# Mutating a minibinder against a DUF5615 domain-containing protein

The target is a DUF5615 domain-containing protein from Methylococcales.

Target sequence: MRFLVDAQLPIGLARMLQQQGHESFHVDDLKMMQTPDREIYAWAKQNQSVIISKDEDFVILHNADDNPCVLCWIRVGNTRRKDLLEWFERLLPLIEEKILAGERLLELI

Starting binder sequence: QEEEEEEEFDYEIIVIIIFRRGRGRRVVRIVSPERARPYYRLFIRLIRRLRRRRRRRIRIREEEDEENGYKSIIVEDDDGEPIAVVEAKKKEEQ

A model of the two together, with the target as the first chain:
């Protein structure tokens, strides 16, 4: 599946997802570091991409949308980049299972 | 009065599926192992209180998926519609 990793998250998260066999981009890869959230969201819908973000603004956009793109909302606080990547990697099989089952909003705690 | 904590927490991940009535929107909460115990404990206490009252217009079912190692707790309204589902994945055996 295709992932879009928001600016607040490390580029390494997108690279880990690529190593797992997913087509994954960080917004920096797309030159979208200064792109408004609404435009990032629209891109993700157009490209059938899963958004990974800590930003509640994407949850608001998701909830307002009648046909939302998939959102992985990271709810953990500040963590070291290595710890965040390991944590996400541990959850990834379950994340994949739920997305394939049709879930569109995942809160990751 | 202390609640019993006799059950050893042997679940690795807790998945909470919340059905939103009125809009039909679902939210899945995946709780990692390091945060799972307080969430599971709180939910079990709630379920035990709801079972004891029996005056609620909800039903509570428990299911086990032994093949995949999940335990599910399903909370239904009086029409049999799911209001919430909690799935707990058991730790894998070595």
């Amino acid at each position: 599946m295709r992932f879009l990793v928001d600016a607040q998250l490390p580029i390494g998260l997108a690279r880990m997802l690529q190593q797992q066999g997913h087509e994954s981009f960080h917004v920096d890869d797309l030159k979208m570091m200064q792109t408004p959230d609404r435009e990032i969201y629209a891109w993700a819908k157009q490209n059938q991409s899963v958004i990974i973000s800590k930003d509640e603004d994407f949850v608001i956009l998701h909830n307002a949308d009648d046909n939302p793109c998939v959102l992985c909302w990271i709810r953990v606080g500040n963590t070291r980049r290595k710890d965040l990547l390991e944590w996400f990697e541990r959850l990834l099989p379950l994340i994949e299972e739920k997305i394939l089952a049709g879930e569109r909003l995942l809160e990751l705690i | 009065q202390e609640e019993e904590e006799e059950e050893e927490f042997d679940y690795e991940i807790i998945v909470i599926i919340i059905f939103r009535r009125g809009r039909g929107r679902r939210v899945v909460r995946i709780v990692s192992p390091e945060r799972a115990r307080p969430y599971y404990r709180l939910f079990i206490r709630l379920i035990r209180r709801l079972r004891r009252r029996r005056r609620r217009r909800i039903r509570i079912r428990e299911e086990e998926d032994e093949e995949n190692g999940y335990k599910s707790i399903i909370v239904e309204d009086d029409d049999g519609e799911p209001i919430a589902v909690v799935e707990a994945k058991k730790k894998e055996e070595q």

All structures and effects here are computed: a prediction, not an assay, decides each outcome.

## Step 1: arginine 25 to serine, isoleucine 30 to histidine

In brief, the prediction for these two mutations in the binder's second strand is far worse. Originally, Arg25 hydrogen-bonds to the backbone of target Asn63 and Asp65, while Ile30 lies against target Leu91, Leu94, Ile95 and Leu108. The variant cannot be placed reliably on the target. Polar histidine probably suits that hydrophobic patch poorly, though either mutation could be responsible. The starting design remains the template, the best design so far.

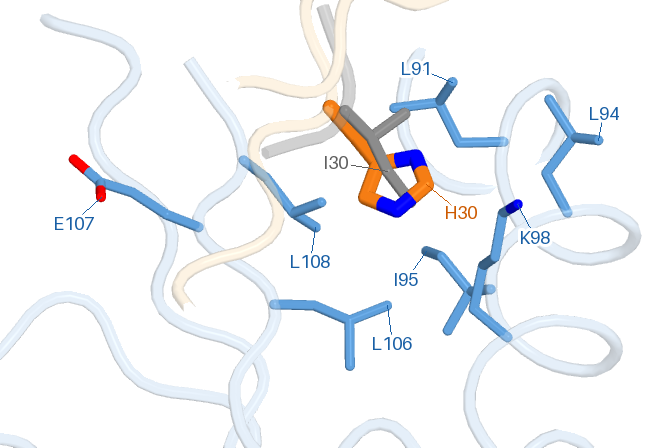
Isoleucine 30 to histidine near target Leu91, Leu94 and Leu108, with the old side chain gray, the new one orange and target residues blue. Throughout, dashed lines are the polar contacts of just the one model drawn; the text counts only contacts that most of the models share.

## Step 2: valine 85 to alanine

With the template as the baseline, alanine 85 raises predicted affinity. Neither side chain at this fifth-strand position keeps contact with the target. Elsewhere, binder Arg25 shifts its packing from target Asn63 to Pro68, and binder Ile13 leaves target Leu94. The contacts do not explain the gain, which may come from a change within the binder's fold. The mutation joins the template.

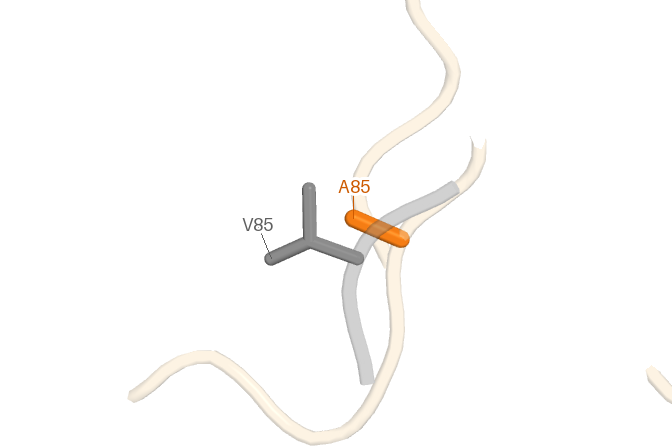
Valine 85 to alanine, with no target residue near enough to draw.

## Step 3: arginine 23 to asparagine, isoleucine 30 to methionine, valine 31 to tyrosine

If these three mutations are made, binding is predicted to be poorer. Binder Met30 keeps the backbone hydrogen bonds to target Glu107 and Ile109 but trades target Leu91 for Lys98. Its neighbour Tyr31 touches target Ile109 as valine does, and loop residue 23 loses a glancing contact with target Asn63. Flexible methionine may fit less snugly than branched isoleucine, but its effect is not isolated. The template is unchanged.

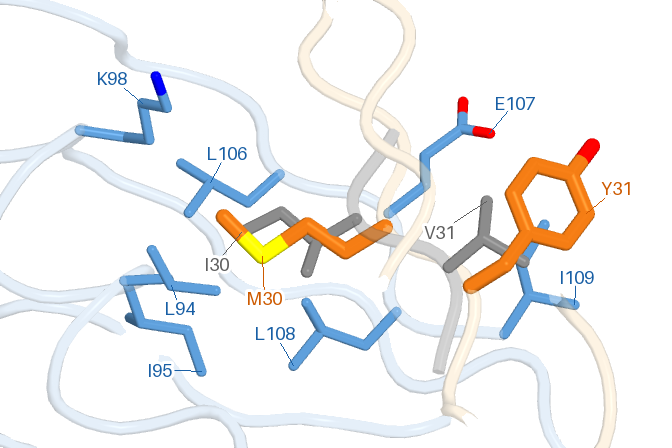
Isoleucine 30 to methionine and valine 31 to tyrosine, near target Leu94, Lys98 and Ile109.

## Step 4: valine 28 to alanine, proline 82 to glutamate, glutamate 87 to tyrosine

This triple variant gives a predicted affinity gain. The salt bridge to target Lys98 passes from binder position 87, in the fifth strand, to Glu82 in a loop. Second-strand Ala28 loses target Leu106 but keeps its backbone pairing. Binder Ile17, Phe19 and Arg20 now reach target Leu94, Glu103 and Glu107, respectively. Broader contact from the first strand may explain the gain, though no single mutation can be credited. All three enter the template.

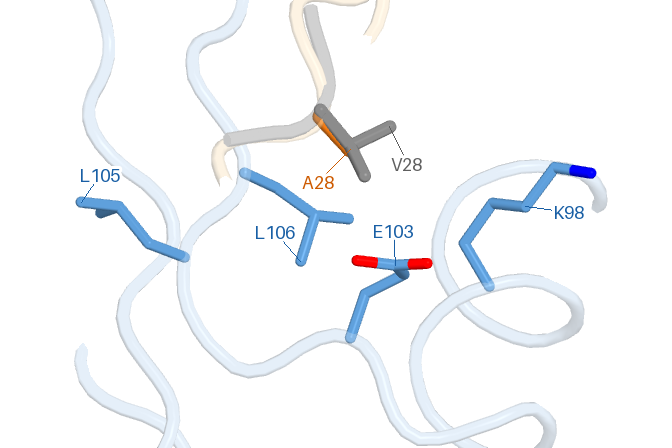
Valine 28 to alanine, near target Glu103, Leu105 and Leu106.

## Step 5: isoleucine 30 to serine

With serine at position 30, the interface is expected to become far weaker. In the template, binder Ile30 nestles among target Leu94, Leu106 and Leu108, whereas the variant has no dependable binding arrangement. Serine could form the same backbone bonds, so the likely cause is a small polar side chain that cannot cover these leucines. Isoleucine stays.

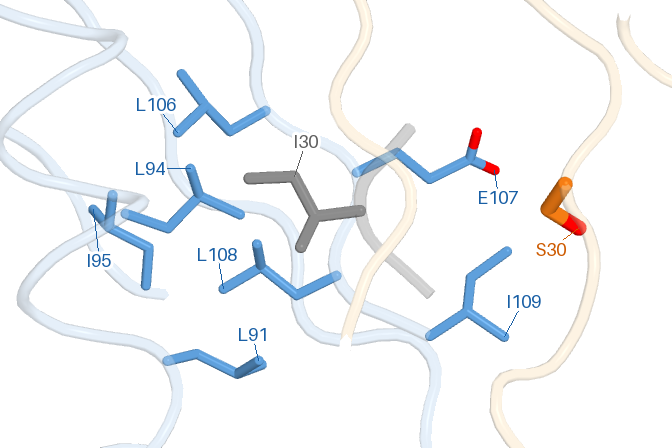
Isoleucine 30 to serine, laid onto the template's pose near target Leu94, Leu106 and Leu108.

## Step 6: glutamate 34 to phenylalanine, arginine 35 to lysine, glutamate 82 to isoleucine

Summed up, the computed result of these three loop mutations is much worse. Binder Phe34 cannot keep the salt bridge to target Arg90, nor Ile82 the one to target Lys98. Binder Lys35 holds target Ile109 but loses Val76, and binder Ile30 slips off target Leu94. Removing the acidic partners of two basic residues is a plausible cost, but it cannot be separated from the packing changes. None is kept.

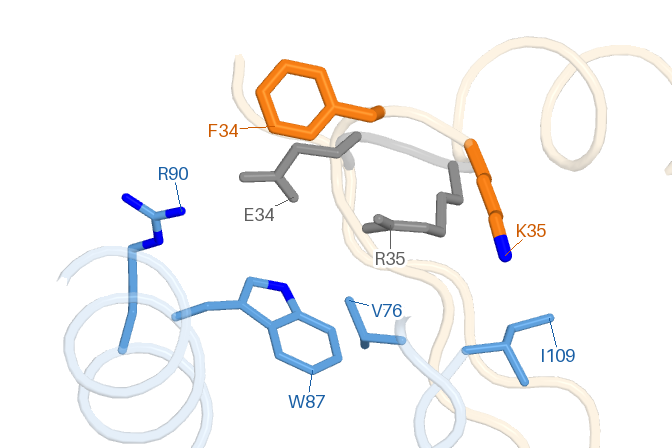
Arginine 35 to lysine and glutamate 34 to phenylalanine, near target Val76, Arg90 and Ile109.

## Step 7: phenylalanine 19 to alanine

Compared with the template, alanine 19 keeps predicted affinity about at baseline. Removing this first-strand ring ends its contact with target Glu103, and binder Arg20 loses its salt bridge to target Glu107. Binder Ile14 takes over from Val15 and Ile17 against target Leu94, suggesting that the strand has more than one workable fit. The template retains Phe19.

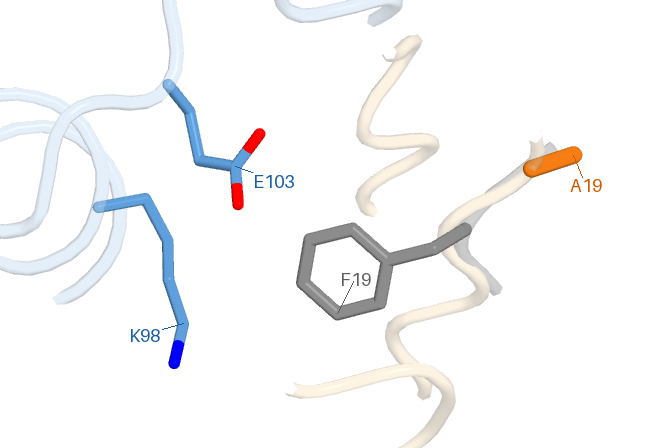
Phenylalanine 19 to alanine, near target Lys98 and Glu103.

## Step 8: arginine 26 to tyrosine, serine 32 to glycine

If both mutations are made, modelled binding is comparable. Second-strand Tyr26 only grazes target Glu103, where arginine forms a salt bridge. Loop residue Gly32 gives up serine's contacts with target Trp87 but keeps the backbone pairing with target Ile109. The lost contacts seem dispensable, or are offset as binder Ile14 and Ile16 move onto target Leu94. Neither mutation is adopted.

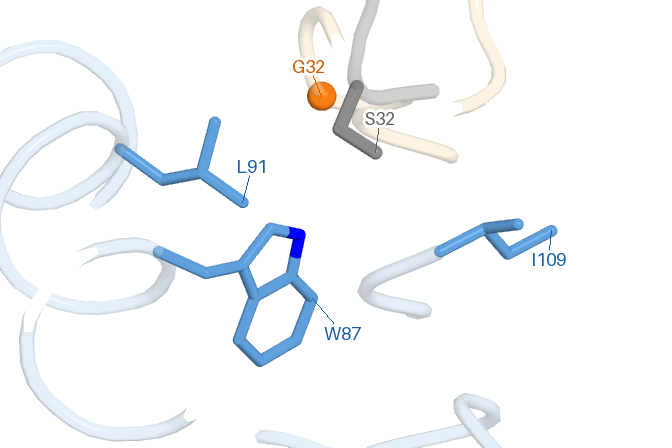
Serine 32 to glycine, near target Trp87, Leu91 and Ile109.

## Step 9: isoleucine 17 to valine, arginine 25 to leucine, arginine 26 to histidine

This variant of the first two strands gives a large predicted affinity loss. In the template, Ile17 touches target Leu94, Arg25 bonds to the backbone of target Asp65, and Arg26 pairs with target Glu103. No trustworthy complex emerges for the variant. Since step 8 tolerates losing Arg26, suspicion falls more on Leu25, whose side chain cannot donate a hydrogen bond, although the other mutations may contribute. The template stands.

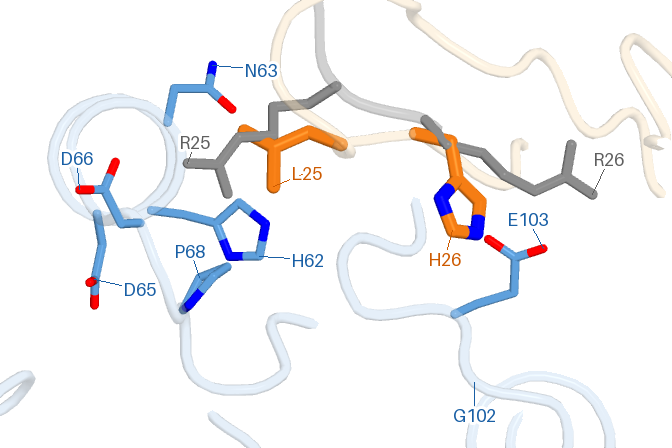
Arginine 25 to leucine and arginine 26 to histidine, near target Asp65, Pro68 and Glu103.

## Step 10: valine 31 to isoleucine, glutamate 34 to leucine

Under these two mutations, the modelled interface becomes much weaker. Binder Ile31 makes fuller contact with target Ile109, but Leu34 forfeits the salt bridge to target Arg90, and binder Ile30 leaves target Leu94. As in step 6, a hydrophobic residue at 34 accompanies a large loss. This suggests that the charge matters, though neither step changes it alone. Both mutations are dropped.

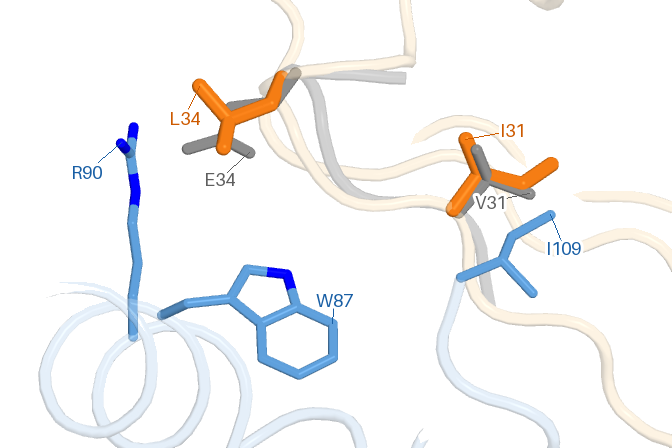
Valine 31 to isoleucine and glutamate 34 to leucine, near target Trp87, Arg90 and Ile109.

## Step 11: arginine 29 to tyrosine

In two words, the prediction for tyrosine 29 is far worse. Both side chains lie along target Glu107 and Ile109 from the binder's second strand, but only arginine forms a salt bridge with Glu107. Binder Arg20 also loses its bridge to that glutamate, a loss tolerated in step 7. Arginine's charge at 29 therefore appears valuable, despite the like charge of target Arg75 nearby. Arg29 stays.

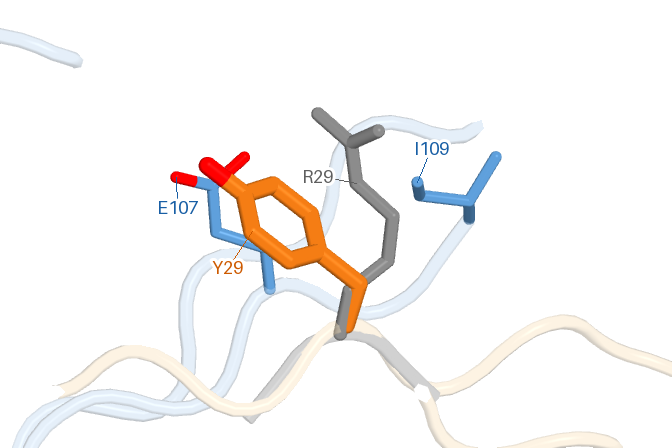
Arginine 29 to tyrosine, beside target Glu107 and Ile109.

## Step 12: arginine 35 to lysine

Against the template, lysine 35 alone lowers predicted affinity. This loop residue still touches target Ile109 but no longer reaches Val76, and binder Ile30 loses target Leu94. Charge is conserved, so arginine's length and broad, flat tip probably make the difference. The loss is smaller than in step 6, implying that the other mutations there add to the cost. The template keeps Arg35.

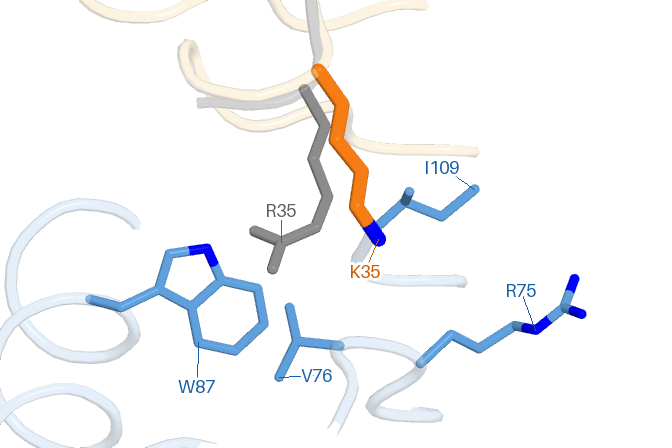
Arginine 35 to lysine, near target Arg75, Val76 and Ile109.

## Step 13: glutamate 6 to valine, valine 15 to asparagine

If this pair of mutations is made, binding is expected to be better. Loop position 6 has no lasting target contact either way, and first-strand Asn15 rests on target Leu94 as valine does. Elsewhere, binder Ile17 gains target Lys98 and binder Ile30 gains target Ile95. Closer seating against the target helix may account for the improvement, but which mutation causes it is unresolved. Both join the template.

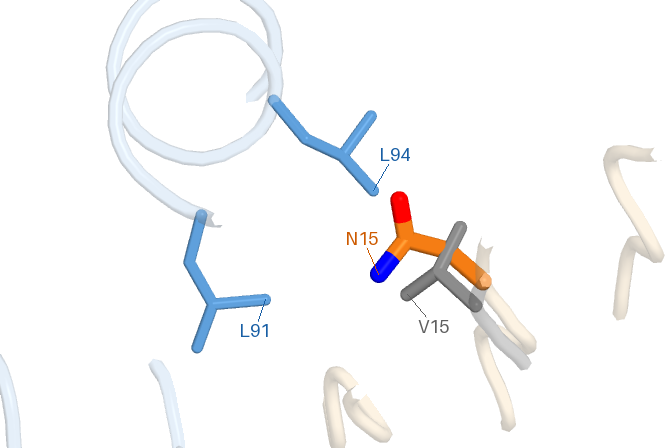
Valine 15 to asparagine, near target Leu91 and Leu94.

## Step 14: phenylalanine 9 to glutamine, tyrosine 39 to lysine

This double variant gives a predicted affinity loss. Tyr39, in the binder's first helix, leans on target Ile109, and lysine loses that contact. Loop position 9 stays out of the interface. An aromatic ring probably covers the target's isoleucine better than a charged chain does, although an indirect effect of Gln9 is possible. Neither is carried forward.

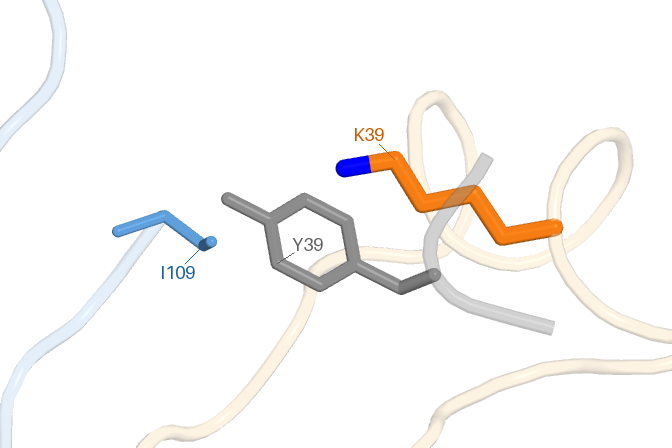
Tyrosine 39 to lysine, beside target Ile109.

## Step 15: glutamate 7 to valine, glutamate 12 to arginine, serine 72 to threonine

Under these three mutations, the computed interface becomes neither clearly stronger nor weaker. They sit in a binder loop, the first strand and the fourth strand, respectively. None holds a target contact before or after, which probably explains why even a charge reversal is tolerated. The template is unchanged.

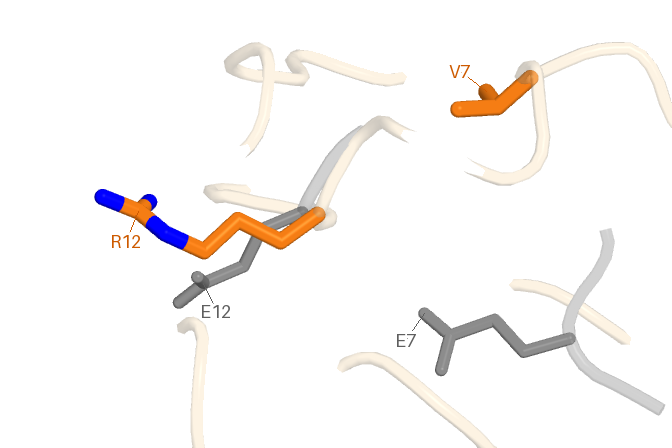
Glutamate 7 to valine and glutamate 12 to arginine, with the old binder laid onto the new pose and no target residue near enough to draw.

## Step 16: valine 27 to isoleucine

In a word, the predicted effect of isoleucine 27 is neutral. Either side chain touches target Leu105 from the binder's second strand, so the extra carbon seems to add little. A new hydrogen bond from binder Tyr87 to target Lys98 brings no evident benefit. Valine stays.

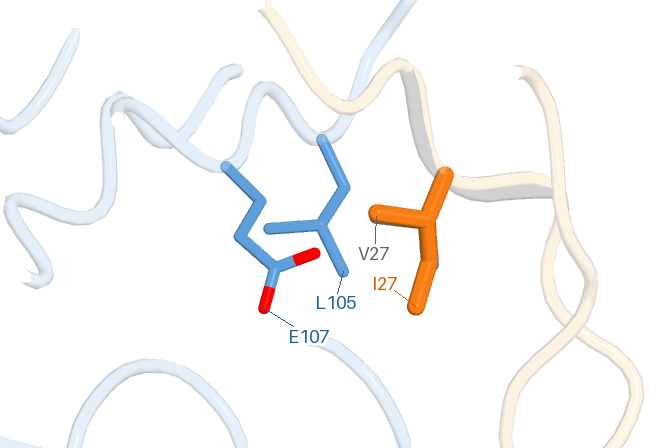
Valine 27 to isoleucine, near target Leu105 and Glu107.

## The resulting design

The best design is the template from step 13, predicted to bind far better than the start. It carries Ala85 from step 2, Ala28, Glu82 and Tyr87 from step 4, and Val6 and Asn15 from step 13.

Final binder sequence: QEEEEVEEFDYEIINIIIFRRGRGRRVARIVSPERARPYYRLFIRLIRRLRRRRRRRIRIREEEDEENGYKSIIVEDDDGEEIAAVYAKKKEEQ

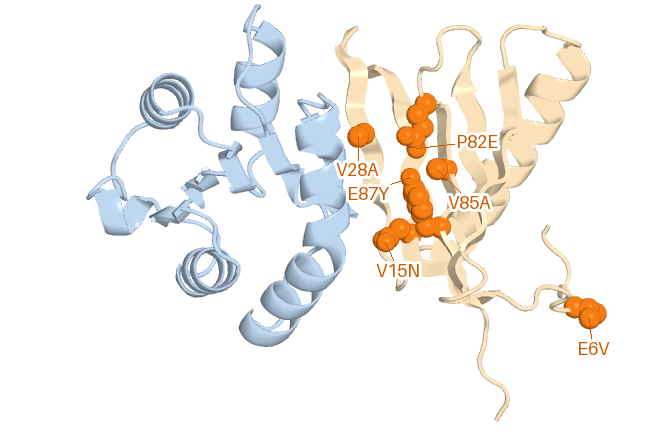
The whole final complex, with the target pale blue, the binder pale orange and side chains that differ from the start as orange spheres.

## What this target wants from a binder

The predictions favor a binder strand whose backbone, at positions 28, 30 and 32, pairs with target Leu105, Glu107 and Ile109. Single mutations give the clearest side-chain preferences: hydrophobic isoleucine at 30 for the patch around target Leu94 and Leu108, arginine at 29 for target Glu107, and arginine over lysine at 35, beside target Ile109.

Combined mutations suggest, less firmly, a hydrogen-bond donor at binder position 25 for the backbone near target Asp65, acids at 34 and 82 for target Arg90 and Lys98, and an aromatic ring at 39 over target Ile109. Alanine is favored over valine at 85 even without target contact, while binder positions 19, 26, 27 and 32 allow some variation.

The predictions argue against a small polar residue at binder position 30, removal of the charge at 29 or probably 34, and changes that draw binder Ile30 away from target Leu94.